# Mutating a nanobody against a phage N-6-adenine-methyltransferase

The starting design was a nanobody seated mainly on the loops of its target, a phage N-6-adenine-methyltransferase from bacteria.

Target sequence: MQGKRERYWLTPPELYNTLDAEFHFDFDPCPHPQPEGFNSLTIPWGNMNYCNPPFRKTDGNTVGPTAFVRKAIEEQKNGNSTVLIIPAQSYINLLLEAGAELRPAGRTRFLEVDTREPLKGPSPTIIAILRGNE

Starting nanobody: DVQLVESGGGLVQAGGSLGLSCAASGTISRNGLMGWYRQAPGKQREMVATSLPKDSTYYADSAKGRFTISRDNAKNTVYLQMNSLKPEDTAVYYCNYHSMVVSQPSKDYWGQGTQVTVSS

Modelled complex:
């Protein structure tokens, strides 16, 4: 890894385009490459956010999916909606308590950021929709 | 195919002010980030200010309270008002557009830069 931000995986275009057609995203708190000095956990998000966070925090990364899920719930209280792509076995109680709508994402094969080839195997994922409080 | 053109750089006395502008041409997404970076001789390029959704802004510590970023989406233009300039603000200032394209790596687009020189 030659100083690139390799903790992110790209969403398959068909999945992203389908969701974007429904929700019309205006902010991505987990961009790749991440701009220097950019920390989406400390700033207000957009009105309709697409959040595909890094799935690992124990690989030397300081931030994992939990921080982004909690930030999305905080943004919900401020009236901002988020569509999250997260591991299917994680966060279900937290998200349901926050009023999320859950949809299956199947066995989504994310893309490797440098080659854009599907990762070797799918990871079980779920789509969680947090609609901003009125 | 995005092109960025900066303007407004120049020579200014310490304590003075300058306004920079950056016009973008080509396909620009409202969801993309626009901002300003700078690079002083012998130093790494650093973020100065970024325009975020809902007119939010994010500033490097060195810029807070002195610099103001604004964005005019109708003109595809981002501005940086720099006040209370110091000699350490001397650098080439670069406009940046960060595309946030999900199906491939987000792309950074850079202008050619504009020199800001602050004399004591």
């Amino acid at each position: 890894m030659q100083g690139k931000r390799e903790r992110y995986w790209l969403t398959p275009p068909e999945l992203y385009n389908t969701l974007d057609a429904e929700f019309h995203f205006d902010f991505d708190p987990c961009p790749h490459p991440q701009p220097e000095g950019f920390n989406s956990l400390t700033i207000p998000w957009g009105n309709m956010n697409y959040c595909n966070p890094p799935f690992r925090k124990t690989d030397g990364n300081t931030v994992g999916p939990t921080a982004f899920v909690r930030k999305a719930i905080e943004e919900q209280k401020n009236g901002n909606s988020t569509v999250l792509i997260i591991p299917a076995q994680s966060y279900i109680n937290l998200l349901l308590e926050a009023g999320a709508e859950l949809r299956p994402a199947g066995r989504t094969r994310f893309l490797e950021v440098d080659t854009r080839e599907p990762l070797k195997g799918p990871s079980p994922t779920i789509i969680a929709i947090l609609r901003g409080n009125e | 195919d995005v092109q960025l053109v900066e303007s407004g750089g120049g020579l200014v006395q310490a304590g003075g002010s300058l306004g920079l502008s950056c016009a973008a041409s080509g396909t620009i997404s409202r969801n993309g980030l626009m901002g300003w970076y700078r690079q002083a001789p012998g130093k790494q390029r650093e973020m100065v200010a970024t325009s975020l959704p809902k007119d939010s802004t994010y500033y490097a510590d060195s810029a807070k309270g002195r610099f103001t970023i604004s964005r005019d989406n109708a003109k595809n233009t981002v501005y940086l008002q720099m006040n209370s300039l110091k000699p350490e603000d001397t650098a080439v200032y670069y406009c940046n557009y960060h595309s946030m394209v999900v199906s491939q790596p987000s792309k950074d687009y850079w202008g050619q830069g504009t020199q800001v020189t602050v004399s004591s």

CDR1 lay against target Phe25, Asp26 and Phe38, while CDR2 met the target loop from Ile43 to Asn47. CDR3 hydrogen-bonded to the backbone of target His32 and Pro33 and reached the helical target residues Pro13 and Tyr16.

All structures and binding effects here were predicted by computation, not measured. Numbering is sequential along each chain rather than by an antibody scheme, and residues belong to the nanobody unless labelled as the target's. Each variant was compared with the reference, the best design up to that point.

## 1. Met100 to Ser

Changing Met100 to Ser in CDR3 was predicted to boost binding greatly. Methionine had rested against target Phe27 and Pro31, whereas serine hydrogen-bonded to target Asp28. A small hydroxyl group probably suited the neighbouring carboxylate better than a long nonpolar chain. This variant became the reference.

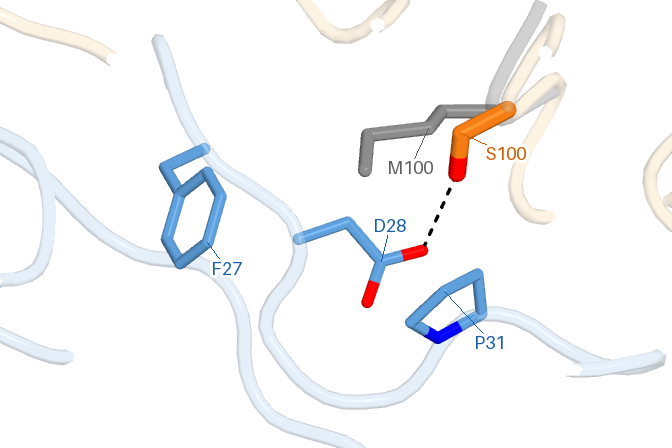
Met100 to Ser, with the old side chain in gray, the new one in orange, and target Phe27, Asp28 and Pro31 in blue. The close-ups each come from a single predicted structure, whose polar contacts are dashed; the description keeps to bonds found in a majority of the models.

## 2. Asn31 to Val and Val102 to Gly

Together, Asn31 to Val in CDR1 and Val102 to Gly in CDR3 were predicted to boost binding. Position 31 traded hydrogen bonds with target Tyr16 and Phe27 for packing along target Phe25 to Asp28. Position 102 gave up packing against target Tyr16 and Tyr50 for a backbone hydrogen bond with target Thr11, perhaps helped by glycine's flexibility. Either mutation could have supplied the gain, and both were carried forward.

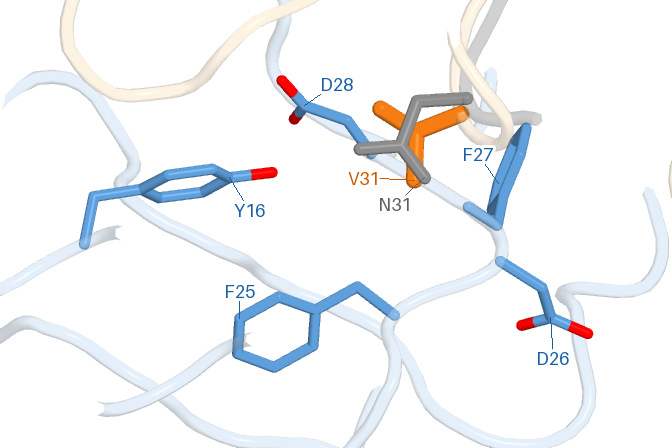
Asn31 to Val beside target Tyr16 and Phe25 to Asp28.

## 3. Ser56 to Trp

Predicted binding stayed about level with Ser56 to Trp in CDR2. Tryptophan leaned on target Pro44, which serine had only grazed, but framework Arg45 lost its salt bridge to target Glu36. The effects may have cancelled, and Ser56 was kept.

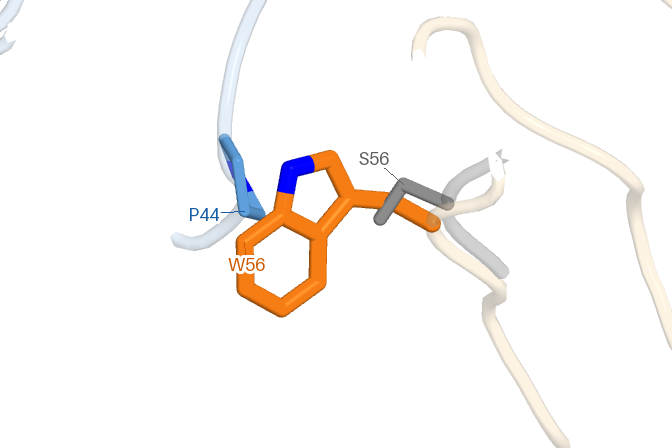
Ser56 to Trp beside target Pro44.

## 4. Pro53 to Asn

The CDR2 mutation Pro53 to Asn was predicted to diminish binding. Proline had fitted against target Phe27 and Gly46, while asparagine merely brushed target Asp26. Although Leu52 gained contact with target Phe27, Lys54 lost its packing on target Gly46 and its hydrogen bond to target Asn47, suggesting a looser loop. The reference stood.

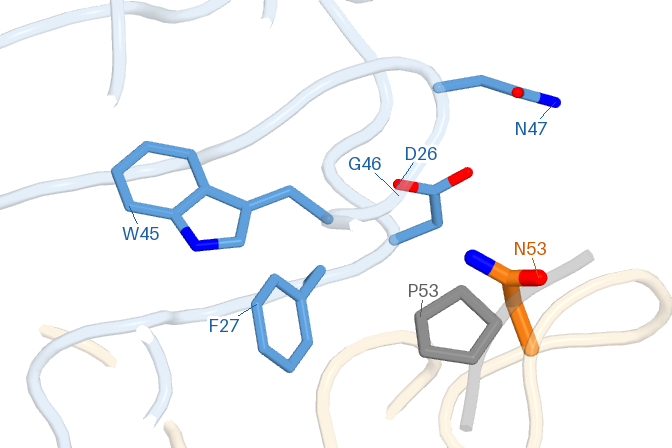
Pro53 to Asn with target Asp26, Phe27 and Trp45 to Asn47.

## 5. Leu33 to Ile and Ser56 to Gly

Pairing Leu33 to Ile in CDR1 with Ser56 to Gly left predicted binding essentially unchanged. Isoleucine kept leucine's contact with target Phe38 but not Phe27, and glycine lost a faint touch on target Pro44. Those contacts seemed dispensable here, and neither mutation was adopted.

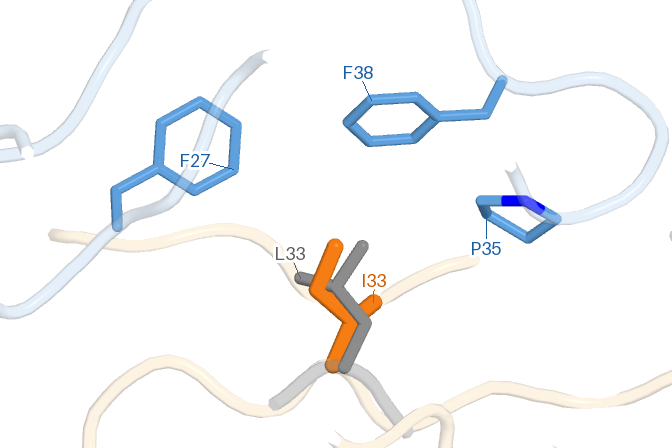
Leu33 to Ile near target Phe27, Pro35 and Phe38.

## 6. Pro53 to Arg and Ser99 to Gln

A boost in binding was predicted for Pro53 to Arg combined with Ser99 to Gln in CDR3. Arginine only skimmed target Asp26, giving up proline's packing, and position 99 had no stable target contact before or after.

The benefit may have been indirect. Leu52 shifted from target Ile43 to the aromatic target residues Phe27 and Trp45, and Ser56 gained a hydrogen bond to the backbone of target Pro44, though Arg30 lost a salt bridge to target Asp20. Both mutations entered the reference, their separate effects unknown.

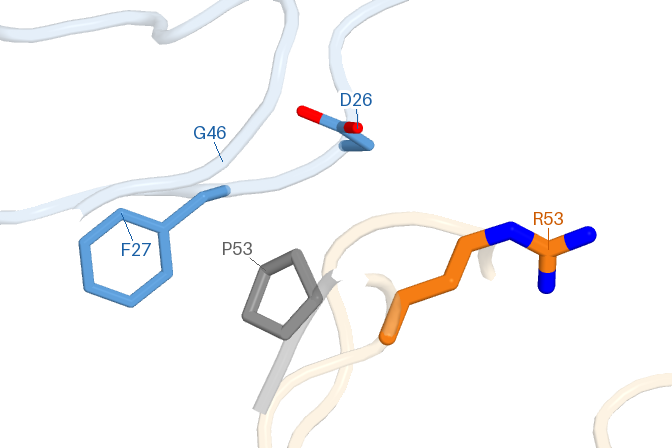
Pro53 to Arg with target Asp26, Phe27 and Gly46.

## 7. Thr57 to Glu

Thr57 to Glu in CDR2 was predicted to diminish binding. Threonine had scarcely reached target Ile43, and glutamate found no lasting partner. The cost probably arose nearby, where Leu52 left target Trp45 and Lys54 loosened its hold on target Gly46 and Asn47. Thr57 stayed.

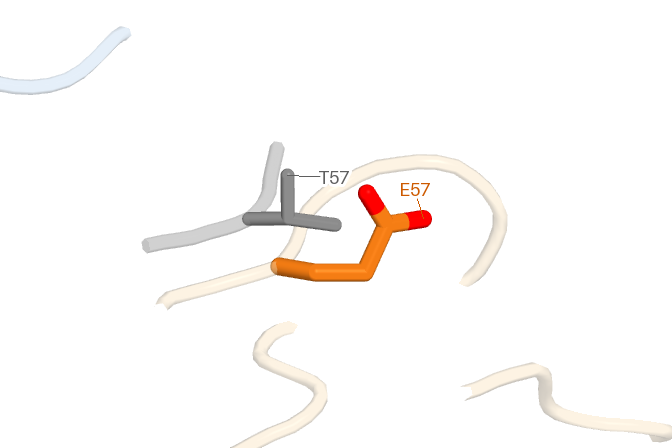
Thr57 to Glu, with no target residue near enough to draw.

## 8. Val31 to Ala and Ser56 to Trp

Binding was predicted to diminish sharply with Val31 to Ala plus Ser56 to Trp. The smaller alanine gained a backbone hydrogen bond with target Asp26 but no longer covered target Phe25 or Asp28. Tryptophan lay against target Ile43 and Pro44, sacrificing a serine hydrogen bond that had not yet formed when variant 3 was tried. Either loss could have mattered, and the pair was dropped.

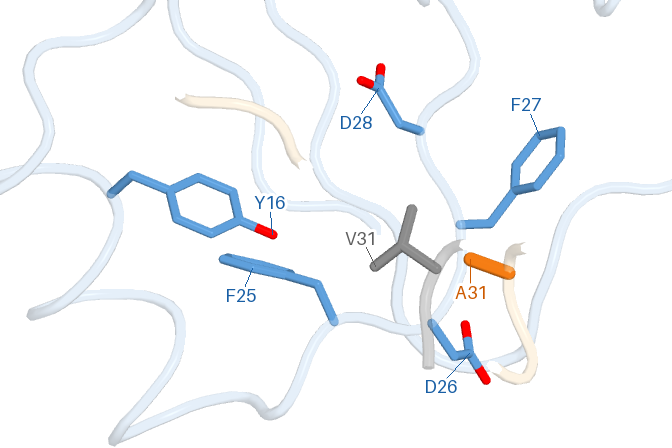
Val31 to Ala alongside target Tyr16 and Phe25 to Asp28.

## 9. Leu52 to Pro and Lys54 to Asp

Two CDR2 mutations, Leu52 to Pro and Lys54 to Asp, were together predicted to diminish binding greatly. Proline retained contact with target Phe27 but not Trp45. Aspartate lost all of lysine's contacts, including hydrogen bonds to target Asn47 and Asn80. Ser56 also released target Pro44, so the whole loop may have been disturbed. Neither mutation was kept.

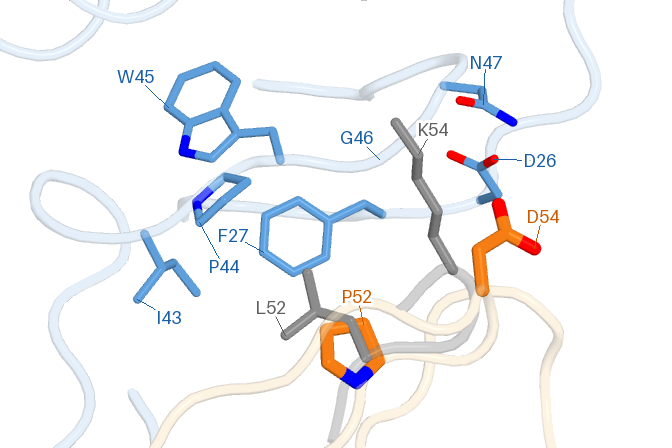
Leu52 to Pro and Lys54 to Asp with target Asp26, Phe27 and Ile43 to Asn47.

## 10. Ser29 to Phe and Lys54 to Ser

Combining Ser29 to Phe in CDR1 with Lys54 to Ser was predicted to diminish binding steeply. Neither residue at position 29 engaged the target consistently. Ser54 made none of lysine's contacts, and Ser56 lost its hydrogen bond to target Pro44. The contacts could not apportion the drop between the mutations, and both were discarded.

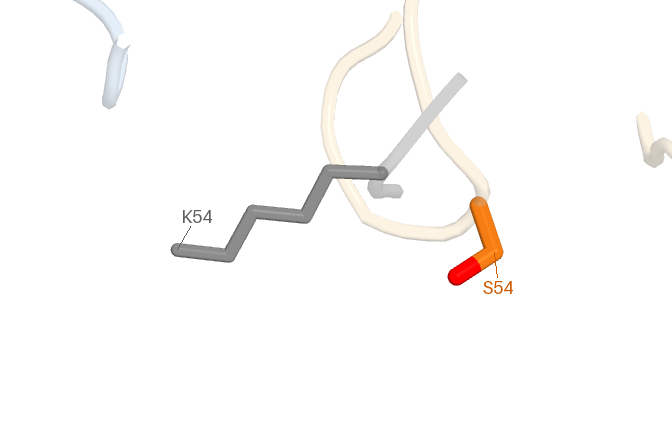
Lys54 to Ser, with the old binder overlaid on the new pose and no target residue close enough to draw.

## 11. Lys54 to Gly and Ser103 to Thr

Lys54 to Gly, made alongside Ser103 to Thr in CDR3, was predicted to diminish binding. Glycine offered no side chain to reach target Asn47 or Asn80. Threonine kept serine's contact with target Pro13 and added target Tyr16, but Val101 lost that same ring, so there may have been little net gain in packing. The reference was retained.

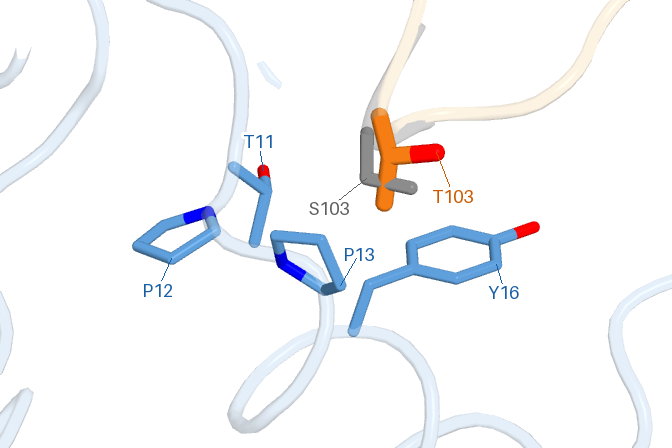
Ser103 to Thr beside target Thr11, Pro12, Pro13 and Tyr16.

## 12. Lys54 to Ser

On its own, Lys54 to Ser was predicted to leave binding about the same. Serine replaced lysine's packing and hydrogen bonds with glancing contacts to target Asp26 and Trp45 to Asn47. Lysine thus seemed less important than its contacts implied, and the drop in variant 10 probably involved Phe29, alone or in combination. Lys54 remained in the reference.

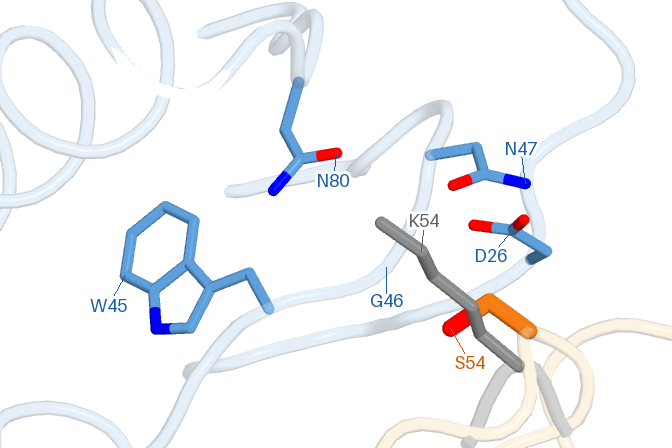
Lys54 to Ser with target Asp26, Trp45 to Asn47, and Asn80.

## 13. Arg30 to Ser and Ser103 to Lys

Arg30 to Ser in CDR1 and Ser103 to Lys were jointly predicted to diminish binding severely. Arg30 had hydrogen-bonded to the backbone of target His24, and Ser103 had nestled against target Pro13. The variant could not be placed reliably on the target, leaving no new contacts to interpret, and it was set aside.

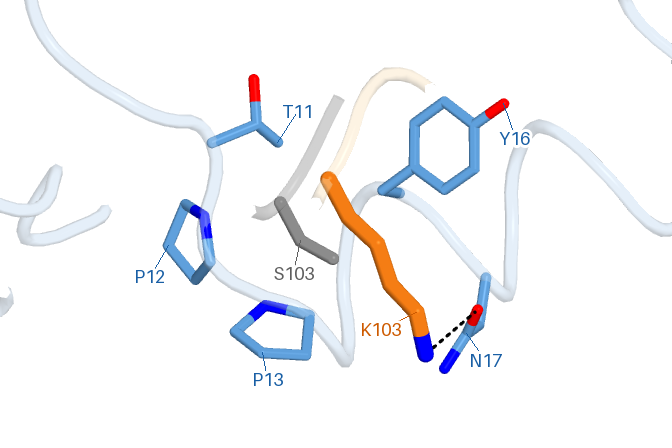
Ser103 to Lys near target Pro13, Tyr16 and Asn17.

## 14. Pro105 to Trp and Ser106 to Leu

Greatly diminished binding was predicted for Pro105 to Trp with Ser106 to Leu, both in CDR3. Proline had rested on target Leu10, and serine had hydrogen-bonded to the backbone of target His32 and Pro33. Added bulk or the missing hydroxyl might have been responsible, but the modelled pose was too uncertain to tell. Neither mutation was retained.

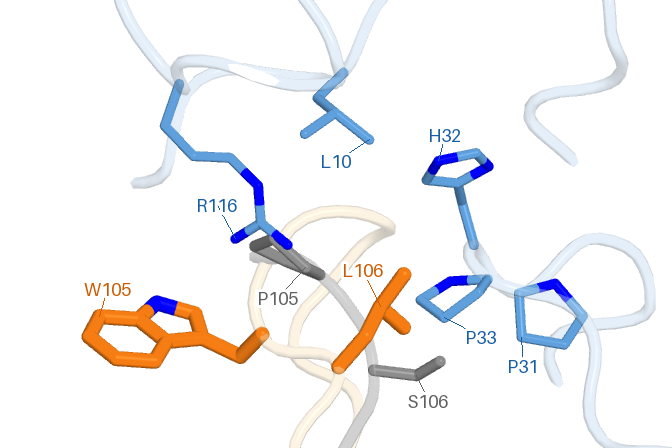
Pro105 to Trp and Ser106 to Leu with target Leu10, Pro31 to Pro33, and Arg116.

## 15. Tyr58 to Arg and Ser106 to Asp

Tyr58 to Arg in CDR2, coupled with Ser106 to Asp, was predicted to diminish binding strongly. Tyrosine had spanned target Gly37, Phe38 and Ile43, whereas arginine engaged only the glycine. Aspartate kept the hydrogen bonds to target His32 but not Pro33. Leu33 and Leu52 also left target Phe27, so lost nonpolar packing plausibly contributed. The reference held.

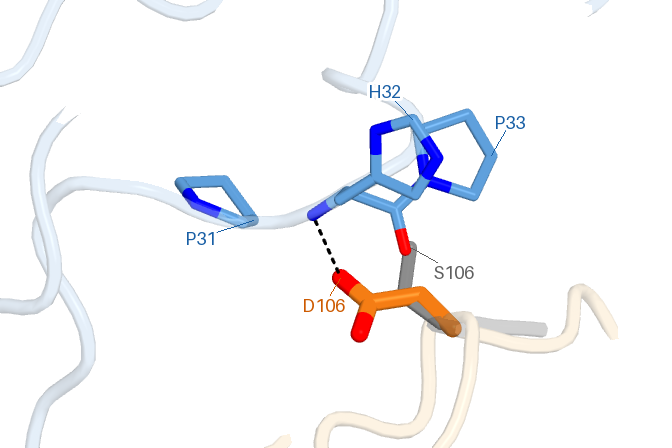
Ser106 to Asp beside target Pro31, His32 and Pro33.

## 16. Ser100 to Tyr and Ser103 to Leu

With Ser100 to Tyr and Ser103 to Leu, binding was predicted to diminish greatly. The serines had supplied a hydrogen bond to target Asp28 and packing against target Pro13, respectively. Larger side chains may have crowded these sites, although no dependable pose emerged to show it. Both serines stayed.

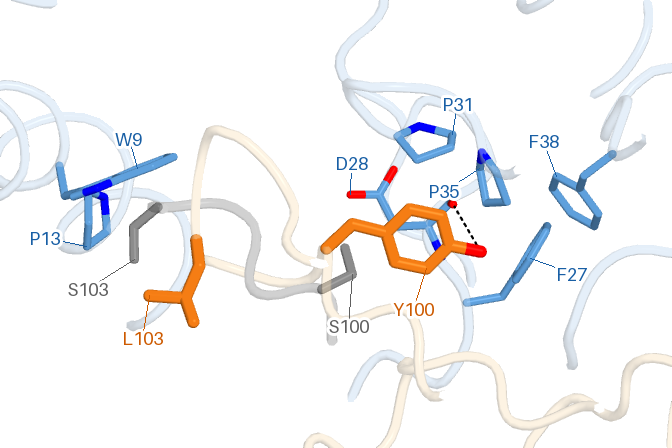
Ser100 to Tyr and Ser103 to Leu near target Pro13, Phe27, Asp28 and Pro31.

## 17. Tyr58 to Leu and Ser103 to Ile

The pairing of Tyr58 to Leu with Ser103 to Ile was predicted to diminish binding sharply. Leucine reached target Gly37 and Phe38 but not Ile43, and isoleucine, despite its size, hardly met target Pro13. Leu33 and Leu52 lost target Phe27, and framework Tyr37 lost target Glu36, suggesting a wider shift in seating. The variant was not adopted.

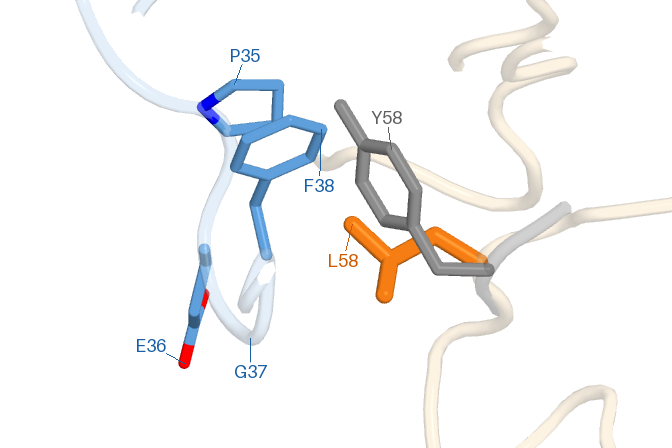
Tyr58 to Leu beside target Pro35 to Phe38, with the old binder overlaid on the new pose.

## The final design and what the target favors

Variant 6 was the best overall, carrying Asn31 to Val, Pro53 to Arg, Ser99 to Gln, Met100 to Ser and Val102 to Gly. It was predicted to bind far better than the starting design, with a confidently modelled interface.

Final nanobody: DVQLVESGGGLVQAGGSLGLSCAASGTISRVGLMGWYRQAPGKQREMVATSLRKDSTYYADSAKGRFTISRDNAKNTVYLQMNSLKPEDTAVYYCNYHQSVGSQPSKDYWGQGTQVTVSS

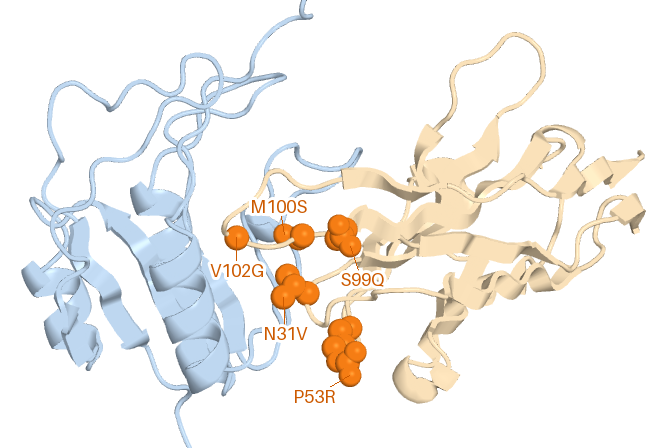
The final complex, with the target in pale blue, the nanobody in pale orange and the mutated side chains as orange spheres.

The predictions most clearly favored a small hydrogen-bond donor at position 100, facing target Asp28. Evidence from paired mutations also favored nonpolar Val31 and Leu52 around target Phe27, aromatic Tyr58 across target Phe38 and Ile43, and compact Gly102, Ser103 and Ser106 near target Thr11, Pro13 and His32, respectively. Position 54 tolerated serine despite lysine's hydrogen bonds.

The predictions argued against Asn53 and Glu57 individually, and against combinations that put proline at 52, phenylalanine at 29 or bulk into CDR3. Overall, they favored nonpolar packing from CDR1 and CDR2, with small CDR3 residues hydrogen-bonding to the target's Asp28 and backbone.